User: The target is a rhodanese-related sulfurtransferase from Actinomycetes.

Target sequence: MTARIGRDELKAAIDAGTVTVVDALGGEYYAKQHLPGAVPLVAADVDAQAPALLPDRGAAIVTYCSNPACPNSGQVADRLTALGYTHVRKYREGIEDWVSAGLPTESA

Starting nanobody: QVQLQESGGGLVQPGGSLRLSCAASGFTVRNHVMSWVRQAPGEGREWVSVIFPGGGIKYYVDSVKGRFTIARDNVKNTLYLLMDSLKSDDTAVYYCAKYGLDADYKARFYWGQGTQVTVSS

Predicted complex (target, then binder):
């Protein structure tokens, strides 16, 4: 079971530089809009890319995707946990919640 | 096109220091995950350090923590690896790597040519 993090706590952590934020949508969705500093990593690529992208298994990691109905963030979190990452949380409400709150985003 | 060019390697005695540079073109270093990776003779590649975009969260493999520092200069669009207290085990070719989307929106690593670091008494 993946622990959750809410919007306001996540924003504070991003502003403080204390979490690595993973965009589980990737691709064109990531290119158009993502949370500040987020890096793209889709579930299919976790096993191949995570050892190189996230070399510290103890890093504080937050995954997100679109909204509560989107399974991608949980899938990425589950694969990371299986690889030995010990501090993985899910921002369940996703980027739609972030945008509806008027918070800033980035594009690639 | 993405280009990465490493420099600053060389021969150094144990306990010595080096600064590796990676000049980047075709993208903005600050906006991407940037990494240093090394490969010793006859061995696989080992991730050494990564710096993330924005606030610049940094991570290091345990064997280099406290000795190596990853940094970037956004004016020169250059990634650095500051290496102190070098050991013979640090002997390797060091590669700069960039993580990002390709033209097909697939995230992948792009690699430089590498620079040789040799730690020998």
């Amino acid at each position: 079971m993946t622990a959750r993090i809410g919007r306001d706590e996540l924003k504070a952590a991003i502003d403080a530089g204390t979490v690595t934020v993973v965009d589980a949508l990737g691709g064109e969705y990531y290119a158009k809009q993502h949370l500040p500093g987020a890096v793209p990593l889709v579930a299919a690529d976790v096993d191949a890319q995570a050892p190189a992208l996230l070399p510290d298994r103890g890093a504080a990691i937050v995954t997100y995707c679109s909204n509560p109905a989107c399974p991608n963030s949980g899938q990425v979190a589950d694969r990371l946990t299986a690889l030995g990452y010990t501090h993985v949380r899910k921002y369940r409400e996703g980027i739609e919640d972030w945008v509806s709150a008027g918070l800033p985003t980035e594009s690639a | 096109q993405v280009q990465l060019q490493e420099s600053g390697g060389g021969l150094v005695q144990p306990g010595g220091s080096l600064r590796l540079s990676c000049a980047a073109s075709g993208f903005t270093v600050r906006n991407h995950v940037m990494s240093w990776v090394r490969q010793a003779p006859g061995e696989g590649r080992e991730w050494v350090s990564v710096i993330f975009p924005g606030g610049g969260i940094k991570y290091y493999v345990d064997s280099v923590k406290g000795r190596f520092t990853i940094a970037r200069d956004n004016v020169k669009n250059t990634l650095y690896l500051l290496m102190d207290s070098l050991k013979s085990d640090d002997t390797a070719v060091y590669y700069c790597a960039k993580y990002g989307l390709d033209a097909d929106y697939k995230a992948r690593f792009y690699w430089g040519q590498g620079t040789q670091v040799t730690v020998s008494s």

Advisor: All structures and binding outcomes here are computed predictions, not assay measurements.

User: Numbering sequentially along each chain, what does the nanobody mutation A107P do?

Advisor: It is predicted to diminish binding. In CDR3, A107 rests against target P40, and its backbone hydrogen-bonds to target Q49. Proline, which has no backbone NH, loses both interactions and only grazes target D45 and Q49. Binder L101 also loses target A31.

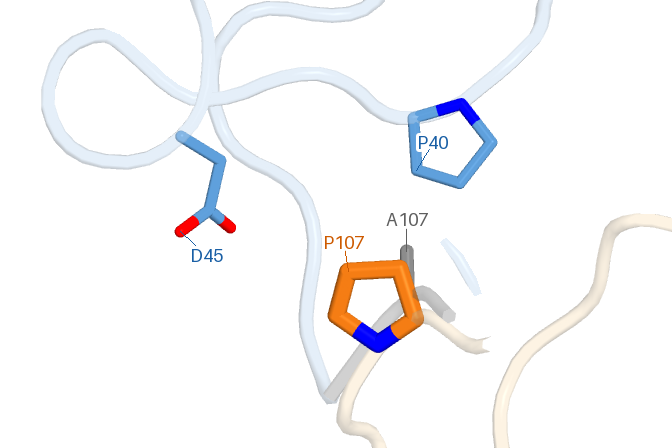
A107P near target P40 and D45, with the old side chain gray, the new one orange and target residues blue. The close-ups each come from a single predicted structure, whose polar contacts are dashed; the text counts only contacts that most of the models share.

User: What about L101W+Y105K in the same loop?

Advisor: Computed binding goes down sharply. K105 forms a salt bridge with target E28 but gives up tyrosine's packing on G27 and A31. W101 covers those residues while leaving target Y30 and P40, and binder A107 loses its hydrogen bond. The charge pair apparently cannot repay these losses.

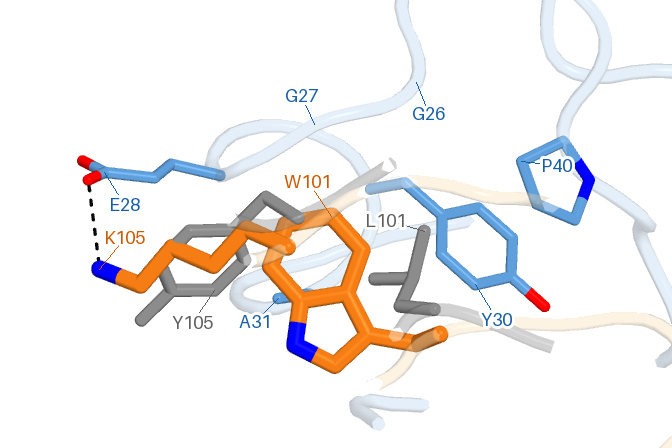
L101W+Y105K with target G27, E28, Y30, A31 and P40.

User: And F52R+Y105R+F109Y?

Advisor: This candidate is predicted to bind much worse. In CDR2, F52 lies against target T20, V39 and L54; arginine trades that for a hydrogen bond to the target's L53 backbone. Y109 bonds there too, but stops packing on target Q49 and L53. R105 keeps tyrosine's contacts and adds a salt bridge to target E28, so lost packing elsewhere seems the likelier cause.

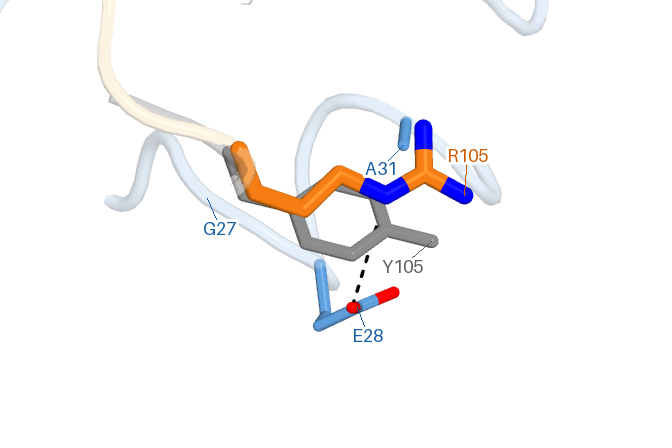
Y105R beside target G27, E28 and A31.

User: How does V33L+F52R+Y99H fare?

Advisor: It is predicted to destabilize the complex greatly. L33, in CDR1, retains valine's contacts with target V39 and L53. R52 hydrogen-bonds to target T20 but loses V39 and L54, while H99, in CDR3, exchanges a bond to the target's P40 backbone for one to Q49. Either change could contribute.

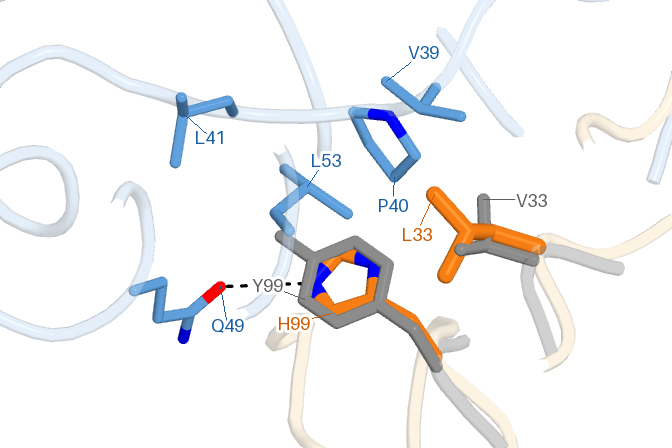
V33L+Y99H among target V39, P40, Q49 and L53.

User: What happens with Y99M+A107N?

Advisor: Computed binding goes down. Methionine loses tyrosine's packing and hydrogen bond at target P40. N107 bonds to that backbone instead, and to target Q49, but this seems insufficient. Binder F109 also loses target L53. The starting nanobody remains the parent sequence.

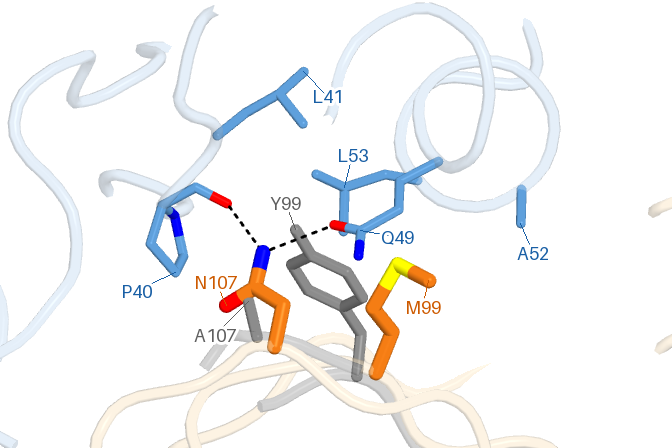
Y99M+A107N with target P40, Q49 and L53.

User: What does Y59V do?

Advisor: It is predicted to boost binding, and joins the parent sequence. In CDR2, tyrosine hydrogen-bonds to target T20 and touches D56 and A59. Valine sits against target P55 and D56. Nonpolar contact with the proline ring may outweigh the lost bond, though binder F52 also loses target V39.

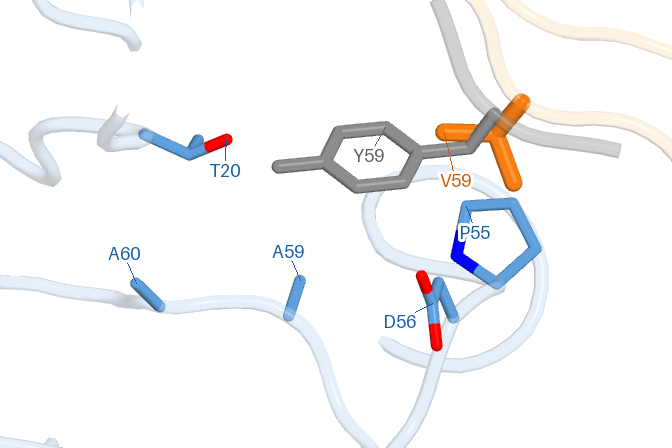
Y59V near target T20, P55, D56 and A59.

User: And F52R alone on that parent sequence?

Advisor: Computed binding drops steeply. Arginine gains a hydrogen bond to target T20 but loses phenylalanine's contact with target L54. This isolated mutation suggests that a flexible, charged side chain is a poor substitute for a ring on this partly hydrophobic patch.

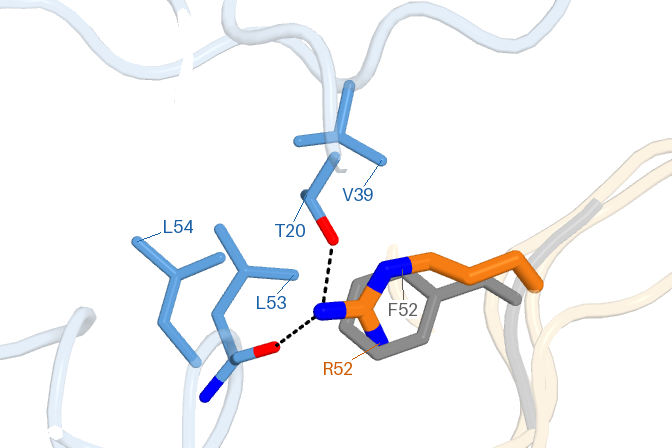
F52R with target T20, V39, L53 and L54.

User: What about F52Q+P53S+L101Y?

Advisor: It is predicted to bind far worse. The mutations replace binder F52 against target T20 and L54, P53 against target V39, and L101 against target Y30, A31 and P40. Added polarity may disrupt that packing, but no reliable bound structure emerges to show new contacts.

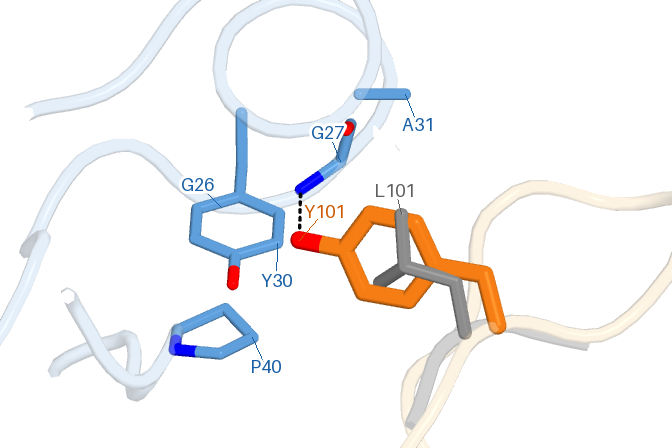
L101Y with target Y30, A31 and P40.

User: How does V59T+Y105N compare?

Advisor: It is predicted to destabilize the complex. Threonine, shaped like valine but more polar, keeps target D56 and loses P55. The shorter N105 reaches target G27 and E28 but no longer A31. Binder W47 also shifts from target P55 to A52. Reduced nonpolar contact is a plausible cause.

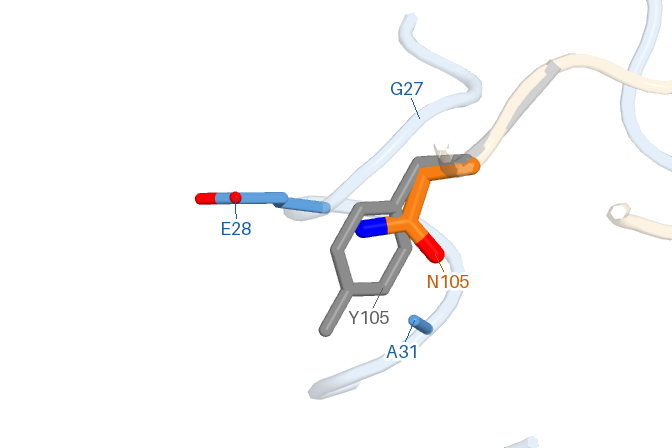
Y105N beside target G27, E28 and A31.

User: And F52S+V59T+Y99S?

Advisor: Computed binding falls a long way. Serines replace two rings, F52 against target T20 and L54, and Y99 against target P40 and L53. They are probably too small to cover those surfaces, although the modelled complex is too uncertain to assign contacts.

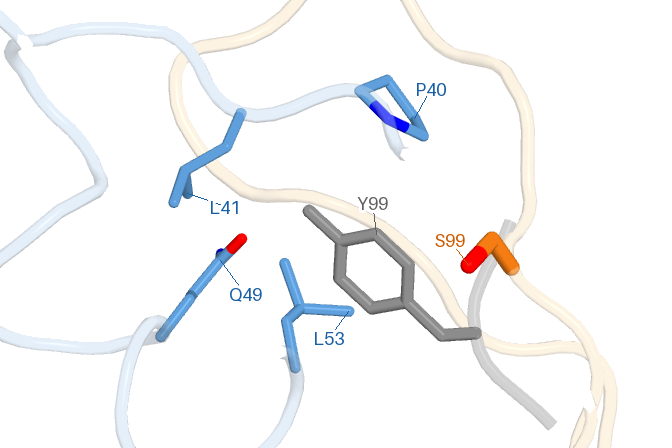
Y99S with target P40, Q49 and L53.

User: What comes of F52Y+G54R?

Advisor: The pair is predicted to stabilize the complex, and both mutations carry forward. Y52 preserves the ring's packing on target T20 and L54 and adds a hydrogen bond to the L53 backbone. Where binder G54 has no lasting contact, arginine reaches target G37 and forms a salt bridge with E106. Either or both could supply the gain.

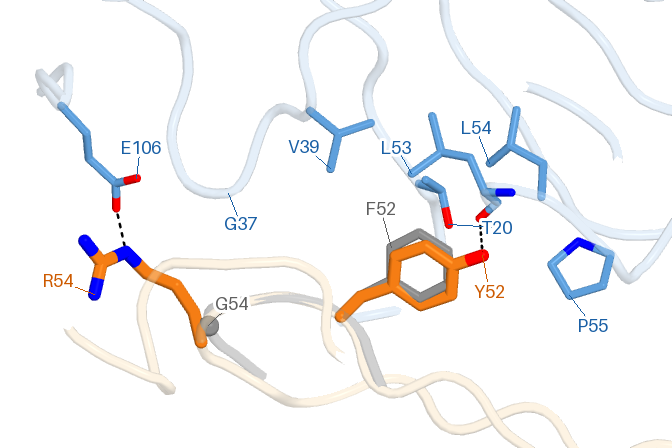
F52Y+G54R with target T20, G37, L53, L54 and E106.

User: What about R30S+V33P+V59W?

Advisor: Computed binding goes up, making this the parent sequence. Binder position 30 makes no steady contact either way, and P33 touches target V39 and L53 as valine does. V59 by now touches only target D56, whereas tryptophan spans P55 and D56. That broader coverage may help, but its effect is not isolated.

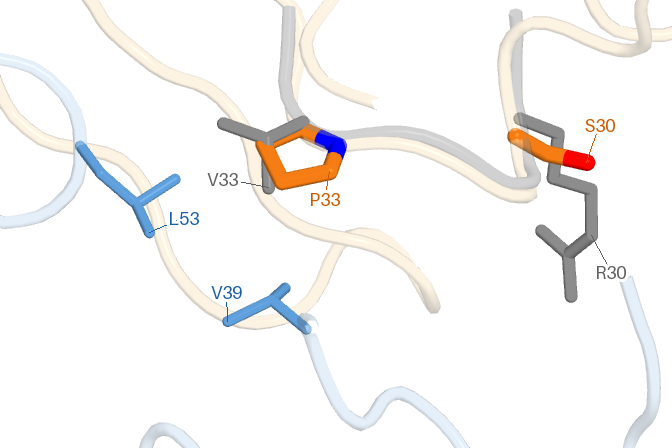
R30S+V33P with target V39 and L53.

User: What does Y52R do here?

Advisor: It is predicted to diminish binding severely. Both side chains touch target T20 and hydrogen-bond to the L53 backbone, so the contacts do not explain the drop. Partly burying a charge may be costly.

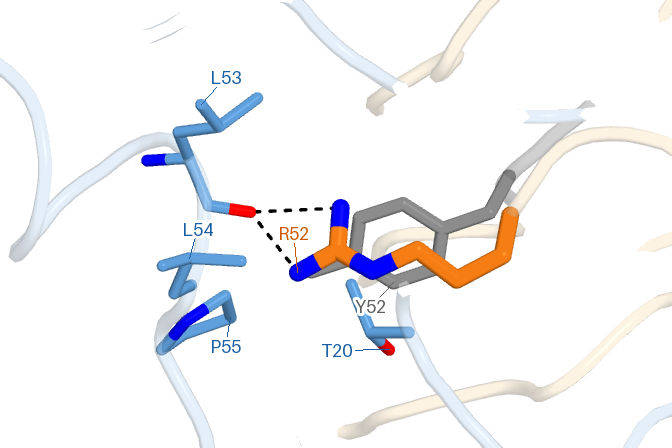
Y52R near target T20, L53, L54 and P55.

User: And R108H?

Advisor: Computed binding is essentially unchanged, and the parent sequence keeps R108. Either residue at this CDR3 position only brushes target Q49, consistent with a peripheral role.

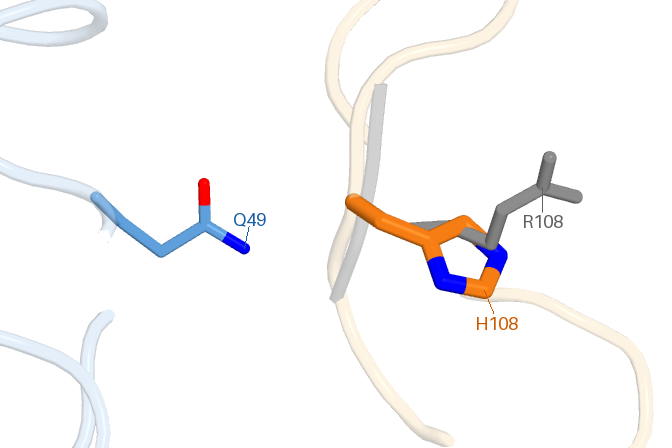
R108H beside target Q49.

User: How does Y52D+P53Y fare?

Advisor: This candidate is predicted to bind much worse. Aspartate loses tyrosine's interactions with target T20 and L53, and scarcely reaches G17 and V19. Y53 gains target P36 and a hydrogen bond to E106 but leaves V39. Binder R54 loses target P36 and G37, and binder P33 loses target L53, suggesting wider disruption.

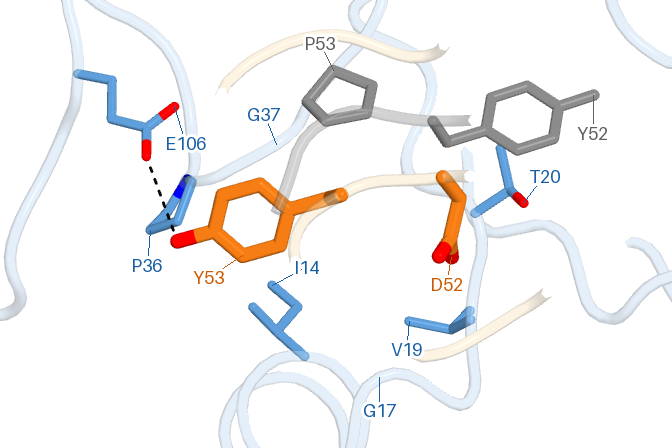
Y52D+P53Y among target G17, V19, T20, P36, G37 and E106.

User: What about Y52K+R54K+W59Y?

Advisor: Computed binding goes down markedly. K52 hydrogen-bonds to target V19 and T20 instead of L53. K54 keeps the salt bridge to target E106 but loses P36 and G37, while Y59 retains tryptophan's contacts. Replacing the ring at binder position 52 with a charge is again a likely contributor.

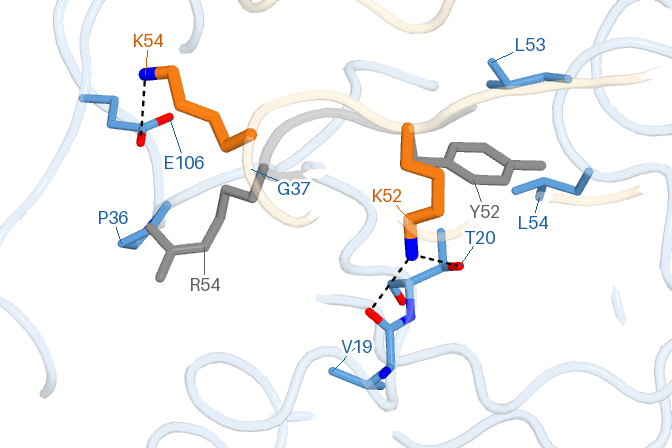
Y52K+R54K with target V19, T20, P36, G37, L53 and E106.

User: And P53N+R54G+F109T?

Advisor: It is predicted to destabilize the complex substantially. N53 hydrogen-bonds to the target backbone at G37 and A38 but loses V39. G54 forfeits arginine's packing and salt bridge, and T109 loses phenylalanine's hold on target A52 and L53. The new bonds apparently cannot offset two disengaged positions.

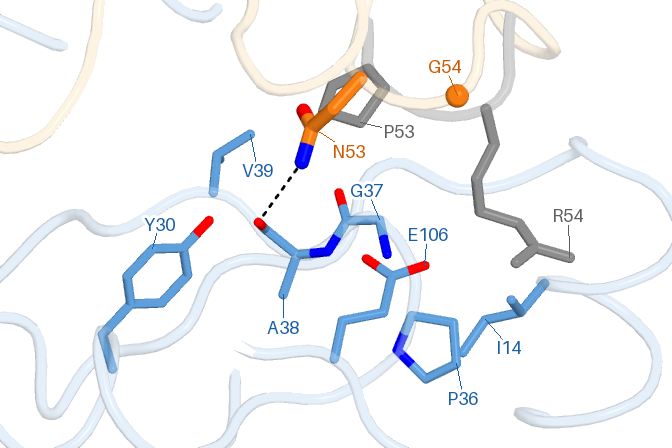
P53N+R54G with target P36, G37, A38, V39 and E106.

User: Which candidate is best overall, and what does this target want from a binder?

Advisor: The best carries R30S+V33P+F52Y+G54R+Y59W and is predicted to bind far better than the starting nanobody, with a confidently modelled interface.

Final sequence: QVQLQESGGGLVQPGGSLRLSCAASGFTVSNHPMSWVRQAPGEGREWVSVIYPRGGIKWYVDSVKGRFTIARDNVKNTLYLLMDSLKSDDTAVYYCAKYGLDADYKARFYWGQGTQVTVSS

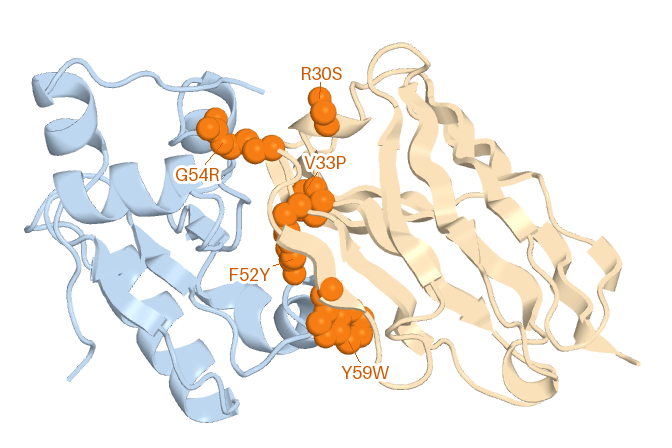
The final complex, with the target pale blue, the binder pale orange and side chains that differ from the start as orange spheres.

The predictions favor polar interactions added to preserved packing. In CDR2, that means an aromatic residue at 52, with tyrosine both touching target T20 and bonding to the L53 backbone. The favored combination also has P53 against target G37 and V39, R54 paired with target E106, and a hydrophobic residue at 59 over target P55 and D56. In CDR1, valine or proline at 33 covers target V39 and L53.

In CDR3, they favor keeping Y99 and L101 around target P40, Y105 across target G27, E28 and A31, F109 against target A52 and L53, and the A107 backbone bonded to target Q49. Most of these preferences are inferred from combined mutations.

They argue against proline at binder position 107, charged or small polar residues at 52, and, in most cases, giving up hydrophobic contact for a new hydrogen bond or salt bridge.